Target, the DUF4369 domain-containing protein from Phocaeicola barnesiae: MDEKQGRSYCKVKGKLVGRGLTSNKVTLYNDDMTQVLDVALVESKSFQFKVPAHELKIYKLVYKFKEEDLIPIMMPFVGGEGDVEVYLGPKVVTRGTPSNDALQDFLLARSNKEDELLRTITSLEENRALFKDFLKEQIQQNRMNIVSGYILKAFRSRFDDDEYAYLSQQIDERFRL

Starting design, a 63-residue minibinder: MKLDEIVPDPGSPYLTILGKNDKGEHVVVDVDYDDPEVSAENVKDPDQKELALIAVKEWLKLQ

Predicted starting complex, target first:
């Protein structure tokens, strides 16, 4: 093996976790899910992909129990930073690089915040305001990684045009998705 | 219009809806699952709107 030019690709190593996950196919999509980039066969609940090593991007994995199922399992991950570990099942996990650790931290923080607000007896308007404050905090904490742009895009509908423009100016230009 | 998949995203409030129009072309549209009927009604592209409205009906049956 000649290692002098460095790597063109990062490996994405995945596992299916849980019971009842019987399909042998995982599909890799671009971020907006307009293009199928690759399809992997599952062997012994394991699968893998290669993604380009030189460009940070959000990718999405999709897995269906049966081909005709309407609602699959889906998870995002960040490619282009190093090798990634992903776990698909009732809970989805991505790790192995700083951006994927940050993405996983956000997914967990969002889940915990939503659970907290469901337990709190407040008005719908109050809950929306508290959740928007949470998002602004998360965007600021991630302003130097791709997760800030991911949040802004993913939660676009939670911000009016003036708020969105202001928040977009707060993050690194590279992460305006 | 054929509805193929309703893909919930663990990291966003969107359902990403995949389908095919009568010409066999792929159609993709996002719908906010917190207010899916309003989100679908606000879609401007005719193919995307048709797909979104079909998918929201199916999604609400499953909830």
């Amino acid at each position: 093996m000649d290692e002098k030019q460095g790597r063109s690709y990062c490996k994405v190593k995945g596992k299916l976790v849980g019971r009842g996950l019987t399909s042998n196919k995982v599909t890799l999509y671009n971020d907006d899910m307009t293009q199928v980039l690759d399809v992997a066969l599952v062997e012994s609940k394991s699968f893998q992909f290669k993604v380009p090593a030189h460009e940070l991007k959000i990718y999405k994995l999709v897995y269906k129990f049966k081909e005709e199922d309407l609602i699959p399992i889906m998870m995002p991950f960040v490619g282009g930073e190093g090798d990634v570990e992903v776990y698909l099942g009732p809970k989805v996990v991505t790790r192995g690089t700083p951006s994927n650790d940050a993405l996983q931290d956000f997914l967990l923080a969002r889940s915990n915040k939503e659970d907290e607000l469901l337990r709190t007896i407040t008005s719908l308007e109050e809950n929306r305001a508290l959740f928007k404050d949470f998002l602004k905090e998360q965007i600021q904490q991630n302003r130097m990684n791709i997760v800030s742009g991911y949040i802004l895009k993913a939660f676009r509908s939670r911000f009016d045009d003036d708020e969105y423009a202001y928040l977009s100016q707060q993050i690194d230009e590279r992460f305006r998705l | 219009m054929k509805l193929d998949e309703i893909v919930p995203d663990p990291g966003s409030p969107y359902l990403t809806i995949l389908g095919k129009n009568d010409k066999g072309e792929h159609v993709v549209v996002d719908v906010d699952y917190d207010d899916p009927e309003v989100s679908a009604e606000n879609v401007k592209d005719p193919d995307q709107k048709e797909l979104a409205l079909i998918a929201v009906k199916e999604w609400l049956k499953l909830q």

The site has two parts. The binder's first strand runs along target residues Leu70 to Met74, a largely hydrophobic stretch with Met33 nearby. The following loop and neighboring strands meet a more polar, helical surface bearing the target's Arg110, Ala154, Phe155, Ser157 and Arg158. All structures and outcomes here come from prediction, and no binding was measured. Mutations always refer to the binder, and the parent is the best design so far.

## Round 1: P13T + Y14N + D35E

The binder's Pro13 rests on the target's Phe155 and Arg158, Tyr14 lies against Ala154 and hydrogen-bonds to the Ser157 backbone, and Asp35 has no steady partner. The trio gives a predicted gain and becomes the parent. Thr13 and Asn14 only graze the target, but Glu35 forms a salt bridge with Arg128. Its extra methylene plausibly supplies the reach, though no one mutation can take the credit.

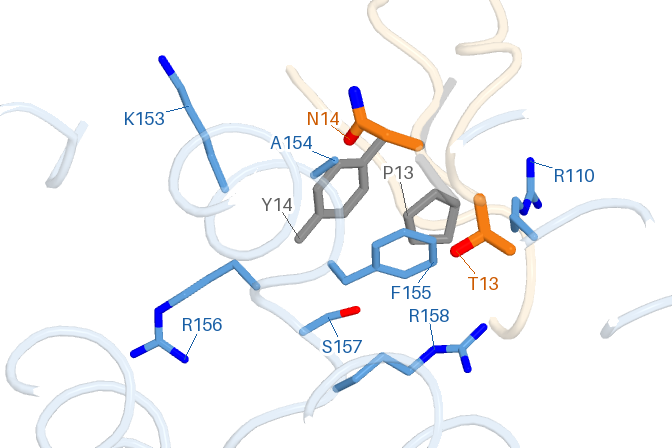
P13T + Y14N near target Ala154, Phe155 and Arg158, with old side chains gray, new ones orange and target residues blue. The close-ups each come from a single predicted structure, whose polar contacts are dashed; only those that persist from model to model count as bonds in the text.

## Round 2: N14E + E35Q + E58R

Asn14 brushes the target's Ala154, Glu35 pairs with Arg128, and Glu58, in the binder's second helix, skims Leu70. The result is a predicted loss. Glu14 finds a hydrogen bond to Ser157, Arg58 adds nothing, and neutral Gln35 touches Arg128 without the salt bridge, which may be part of the cost.

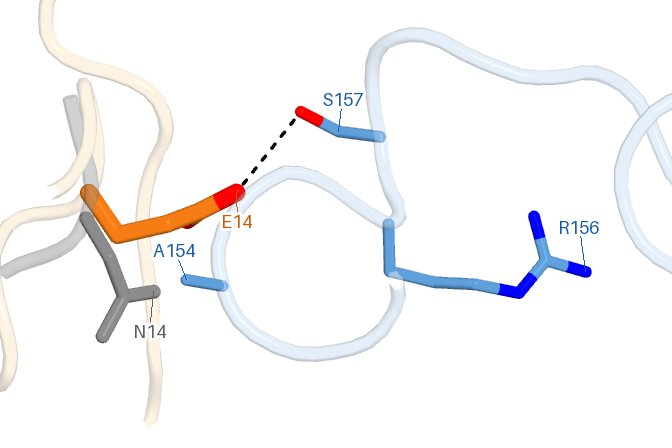
N14E beside target Ala154, Arg156 and Ser157.

## Round 3: E5R + D9N + P10F

Glu5 pairs with the target's Lys64, and Asp9 contacts Met74 and Tyr150. Pro10 sits against Met74, Pro76 and Val92, its backbone bonded to Arg110. A large predicted loss follows, with no reliable placement of the binder. Arginine facing a lysine, or a bulky ring in proline's niche, could each be responsible.

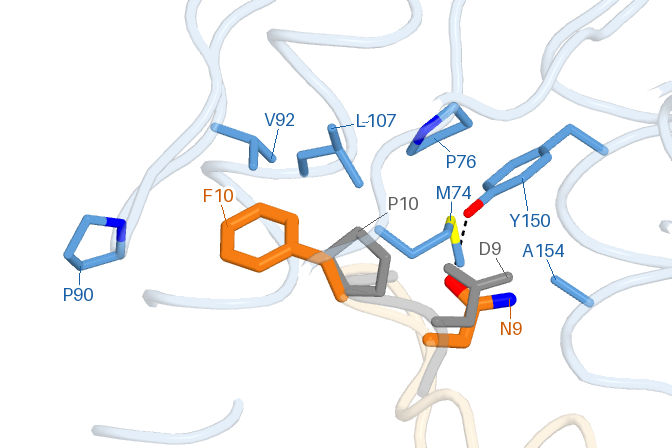
P10F + D9N with target Met74, Pro76, Val92 and Tyr150.

## Round 4: V7I

Val7, in the first strand, nestles among the target's Met33, Pro72 and Met74. Adding a single methylene brings a large predicted loss. Ile7 keeps all three partners, while Pro10 slips off the target's Pro76. The contacts hardly explain so big an effect, but the space may be too tight for more than valine.

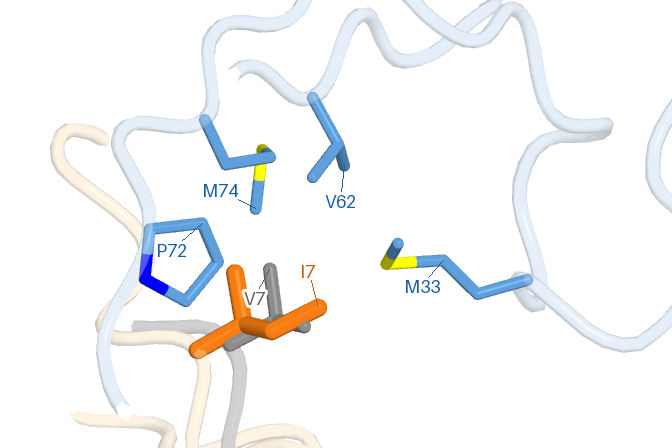
V7I among target Met33, Val62, Pro72 and Met74.

## Round 5: I6Q

Ile6 leans on the target's Leu70 and shares a backbone hydrogen bond with it. The predicted loss is large, and the complex no longer settles into a trustworthy arrangement. Glutamine could make the same backbone bond, so isoleucine's hydrophobicity and preference for strands are probably what count.

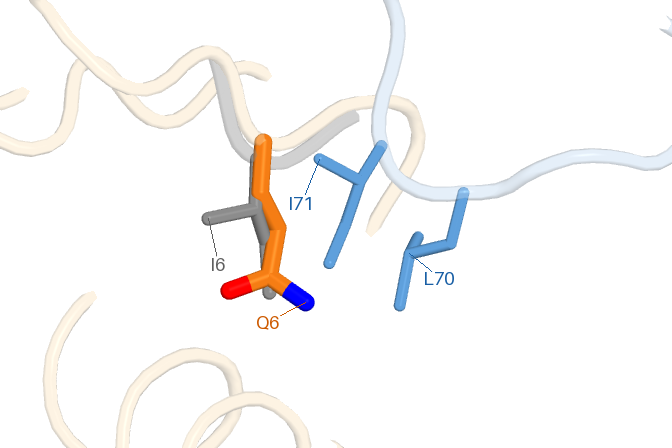
I6Q, laid onto the parent's pose, beside target Leu70 and Ile71.

## Round 6: D4E + P10I + D34E

Asp4 grazes the target's Leu70, Pro10 occupies its niche by Met74, Pro76 and Val92, and Asp34 pairs with Arg158. Together the mutations produce a predicted loss. Glu4 remains peripheral, and Glu34 bridges both Arg128 and Arg158. Ile10 keeps Val92 and the Arg110 bond but gives up Met74 and Pro76, so lost packing may outweigh the extra salt bridge.

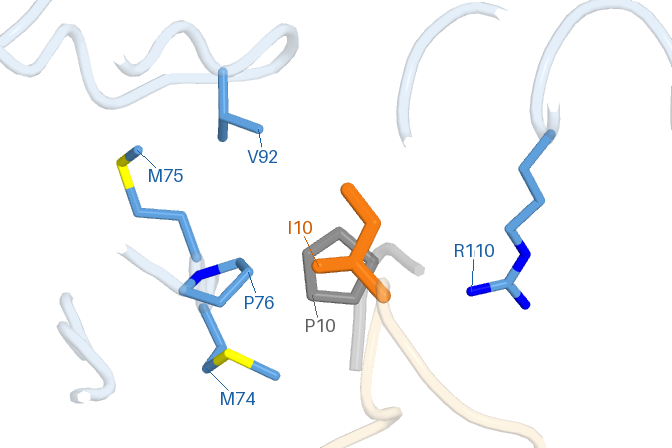
P10I near target Met74, Pro76, Val92 and Arg110.

## Round 7: L3Y + P8A + Y33W

Leu3 and Pro8 cover the target's Leu70 and Ile71 respectively, while the binder's Tyr33 just reaches Arg110. This set ends in a large predicted loss and an uncertain binding mode. Alanine offers Ile71 less surface than proline, but either new aromatic ring could also be at fault.

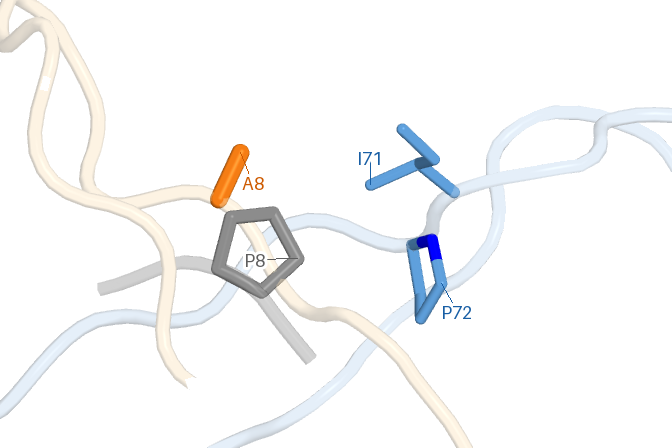
P8A beside target Ile71 and Pro72.

## Round 8: S12G + Y33P + D34N

Ser12 touches the target's Ala154 and Phe155 and bonds to Arg110 through its backbone. Tyr33 is marginal, and Asp34 pairs with Arg158. The prediction is essentially unchanged, and the parent stays. Gly12 and Asn34 keep only faint contact, Pro33 has no steady partner, and the binder's Asp32 loses its bond to Ser157. These contacts seem dispensable here, unless the new residues compensate through loop shape.

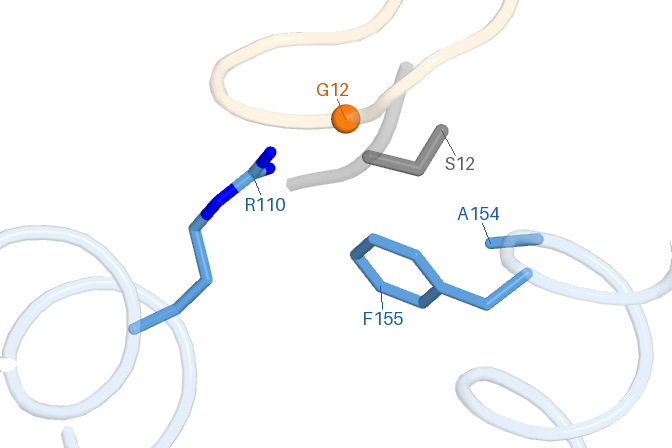
S12G near target Arg110, Ala154 and Phe155.

## Round 9: T16A

Thr16, on the second strand, lies against the target's Met33. Trimming it causes a predicted loss. Ala16 scarcely reaches the methionine, suggesting that this small patch of packing matters, perhaps along with threonine's taste for strands.

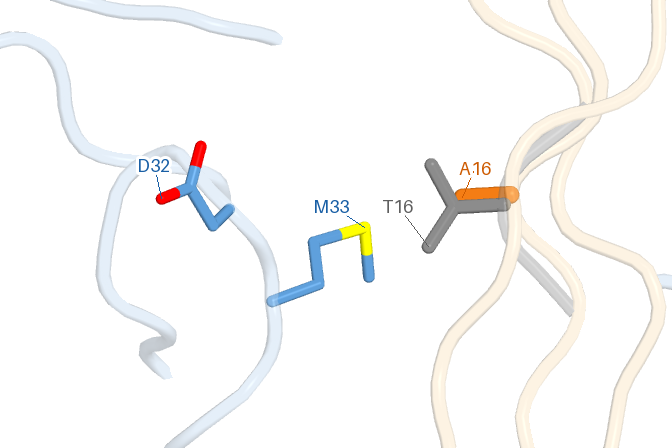
T16A beside target Asp32 and Met33.

## Round 10: T13P

Thr13 makes only glancing contact with the target's Arg110, Phe155 and Arg158. Restoring proline yields a large predicted gain and a new parent. The ring settles on Phe155 and Arg158 again, and probably stiffens the loop too. Elsewhere, Asp9 trades the target's Tyr150 for Lys60, and the loop sheds contacts at positions 10 and 12. Round 1 thus seems to have advanced despite P13T.

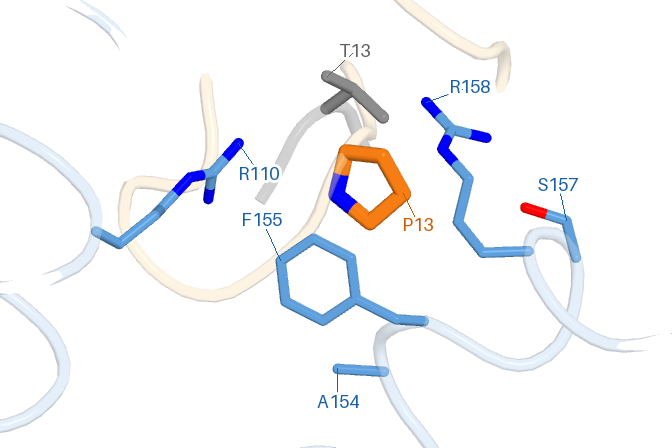
T13P with target Arg110, Phe155 and Arg158.

## Round 11: P8I + P10I + Y33R

Pro8 rests on the target's Ile71, and Pro10 on Met74 and Pro76, with a backbone bond to Arg110. The binder's Tyr33 now hydrogen-bonds to Arg110 and Glu114. The combination registers a predicted gain and is carried forward.

Ile8 keeps Ile71 and forms backbone hydrogen bonds with Pro72 and Met74. Ile10 also bonds to the Met74 backbone and contacts Ile73, Met75, Lys91 and Val92. Proline lacks an amide hydrogen, so replacing both plausibly lets the strand pair further along the target. Val7 adds Val62 and Ile73, and Gly11 takes over the Arg110 bond. Meanwhile Leu3 and Glu5 release Leu70 and Lys64, and Arg33 has no steady partner. P10I was part of a loss in round 6, so its effect may depend on its company.

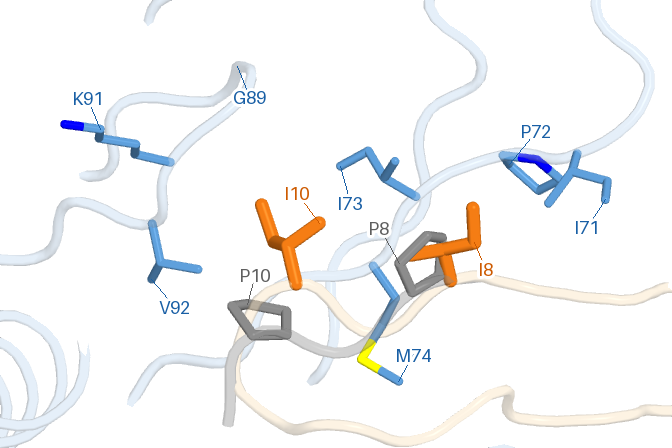
P10I + P8I along target Ile71 to Met74, with Lys91 and Val92.

## Round 12: S12K + D32N + L62I

Ser12 lies against the target's Ala154 and Phe155, the binder's Asp32 engages Ser157 and Arg158, and its Leu62 contacts Ile71. Here comes a large predicted loss, without a dependable model of the complex. Adding a lysine and removing an acid near the target's arginines is a likely problem, although L62I cannot be excluded.

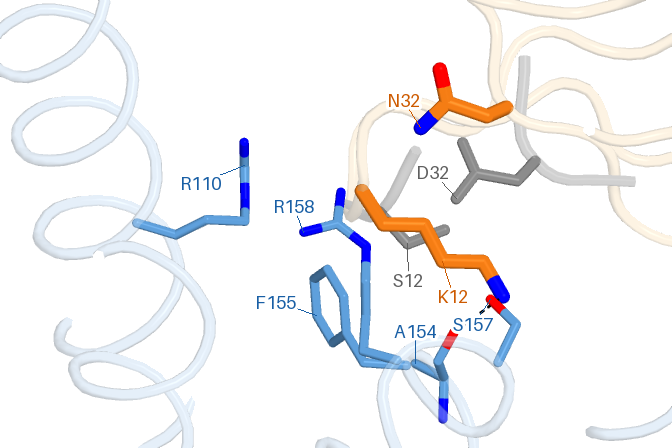
S12K + D32N near target Arg110, Phe155, Ser157 and Arg158.

## Round 13: I6F + D34E + W59L

Ile6 and Trp59 both press on the target's Ile71, and Asp34 pairs with Arg158. The variant shows a predicted loss. Phe6 and Glu34 keep those partners, but Leu59 falls short of Ile71 and the binder's Leu62 loses it too. Thinner hydrophobic cover over Ile71 is a reasonable explanation.

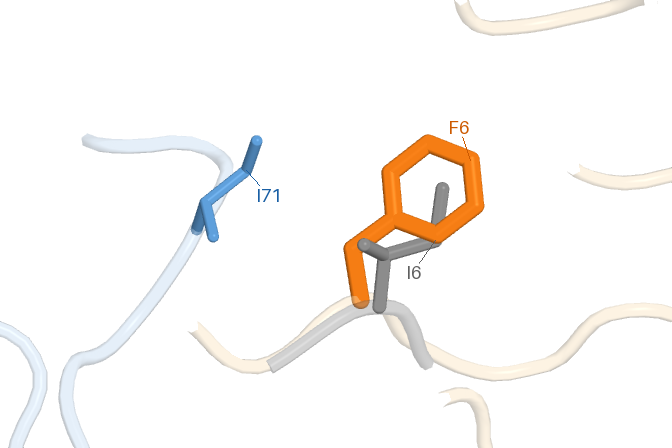
I6F against target Ile71.

## Round 14: E35D

Glu35 lies along the target's Arg128 and forms a salt bridge with it. Shortening it makes no real predicted difference, and the parent is kept. Asp35 only brushes the arginine, so this bridge appears to contribute little, which weakens it as an explanation for rounds 1 and 2.

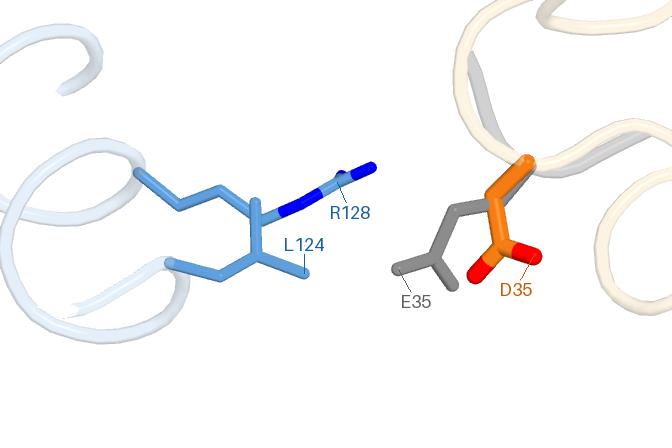
E35D beside target Leu124 and Arg128.

## Round 15: I8P + L18F + E35W

Ile8 covers the target's Ile71 and bonds to the Pro72 and Met74 backbone, Leu18 meets Tyr29, and Glu35 pairs with Arg128. The outcome is a large predicted loss, leaving the binder's position unresolved. Proline would interrupt the strand pairing, but two enlarged side chains arrive with it and could also crowd the interface.

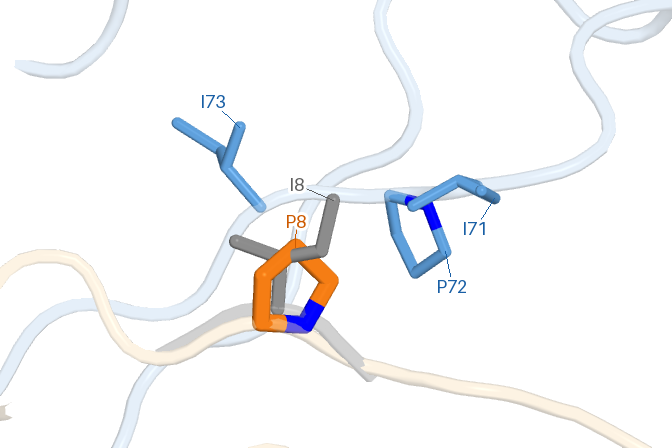
I8P with target Ile71, Pro72 and Ile73.

## Round 16: D9P + S12P + D34Q

Asp9 contacts the target's Met74, Ser12 meets Ala154 and Phe155, and Asp34 pairs with Arg158. A predicted loss results. Both prolines keep the old partners, and Gln34 reduces the salt bridge to a hydrogen bond. Val7 loses Val62 and Ile73, and Gly11 loses a backbone bond to Tyr150, hinting that the prolines distort this segment.

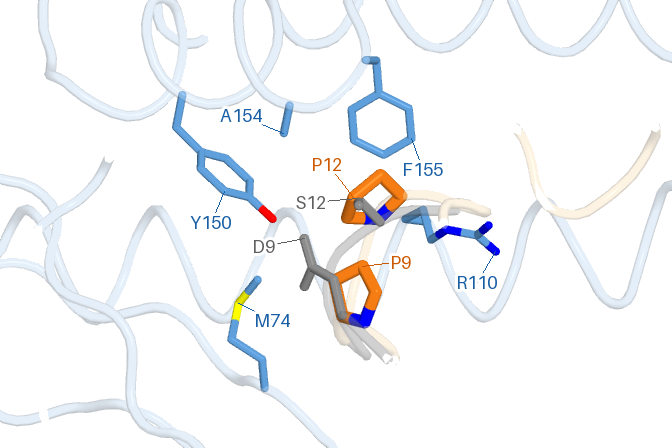
S12P + D9P near target Met74, Tyr150, Ala154 and Phe155.

## Round 17: P13L

Pro13 sits on the target's Phe155 and Arg158. Leucine in its place gives a predicted loss. It turns toward Arg110 and Glu114, and contacts shift across the interface, some gained and some lost. Like threonine, it fails to settle on Phe155, suggesting that proline's shape matters more than hydrophobicity alone.

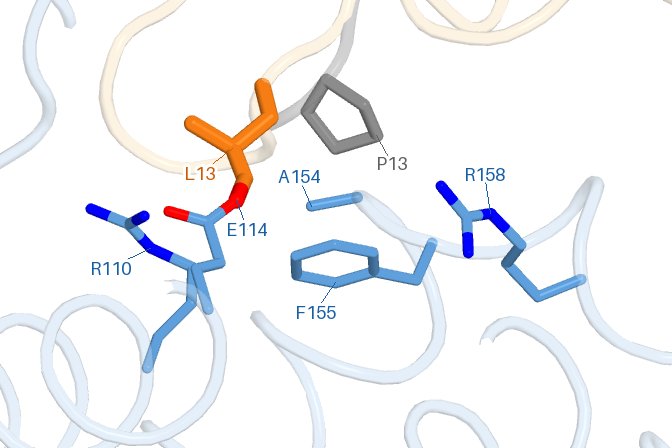
P13L among target Arg110, Glu114, Phe155 and Arg158.

## Round 18: I8P + I10P + D34E

The two isoleucines pair with the target's backbone at Pro72 and Met74 and pack on the surrounding side chains, while Asp34 holds Arg158. The prediction comes out about level, so the parent stands. With both prolines back, the earlier arrangement returns: the extended pairing goes, Leu3 and Glu5 regain Leu70 and Lys64, and Pro10 bonds to Arg110. Glu34 keeps the salt bridge. The strand apparently has two workable arrangements, and since Arg33 remains, the gain in round 11 cannot be assigned to the isoleucines alone.

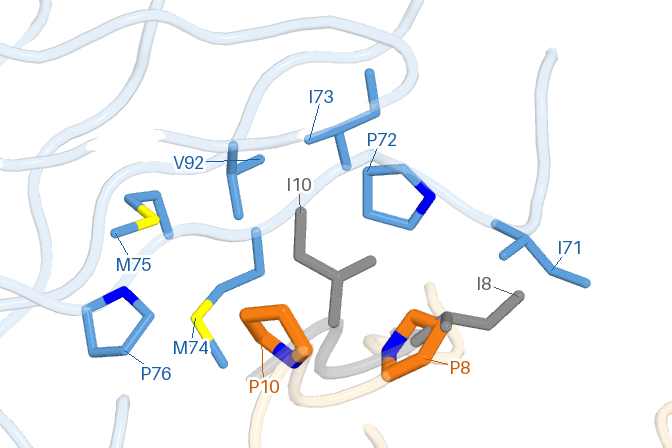
I10P + I8P along target Ile71 to Pro76, with Val92.

## Round 19: D9I

Asp9 lies against the target's Met74. Isoleucine produces a large predicted loss, and no convincing complex emerges. A hydrophobic residue might seem well matched to methionine, and the contacts do not explain the result. Aspartate may help shape the turn into the loop or complement the target's nearby Lys60.

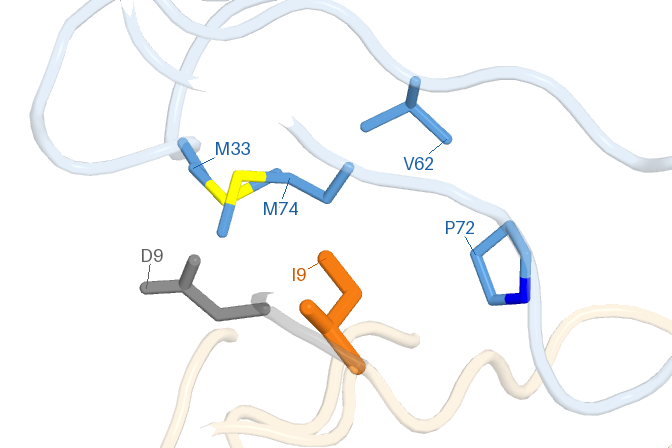
D9I near target Met33, Val62, Pro72 and Met74.

## What the target favors

The best design overall comes from round 11: MKLDEIVIDIGSPNLTILGKNDKGEHVVVDVDRDEPEVSAENVKDPDQKELALIAVKEWLKLQ

It carries P8I + P10I + Y14N + Y33R + D35E, a large predicted gain over the start, and its interface is modelled with confidence.

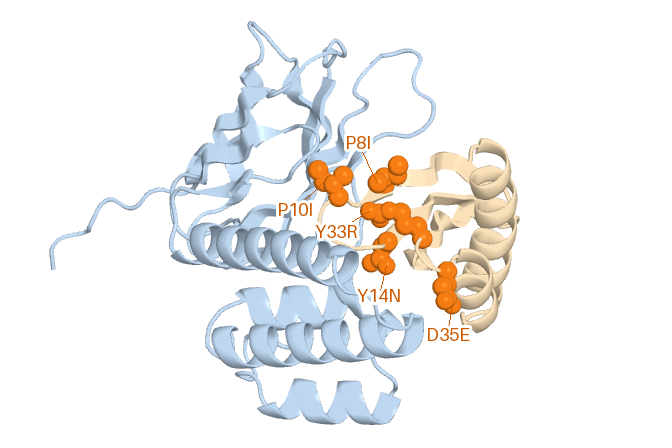
The final complex, with the target pale blue, the binder pale orange and side chains that differ from the start as orange spheres.

The predictions favor a hydrophobic binder strand along the target's Ile71 to Met74, with isoleucine at 6, valine specifically at 7 and aspartate at 9. Positions 8 and 10 work as two isoleucines or two prolines, whereas mixed pairs appear only in losing variants. Proline at 13, against the target's Phe155 and Arg158, is the clearest preference, and threonine at 16 suits the target's Met33.

On evidence from combined mutations, the predictions also favor a small residue at 12, an acid at 32 facing Arg158, and Trp59 and Leu62 over the target's Ile71. The salt bridges from 34 and 35 look more negotiable. The changes to avoid are glutamine at 6, extra bulk at 7, isoleucine at 9, replacing Pro13, trimming Thr16 and, more tentatively, a lysine in the loop facing the target's arginines.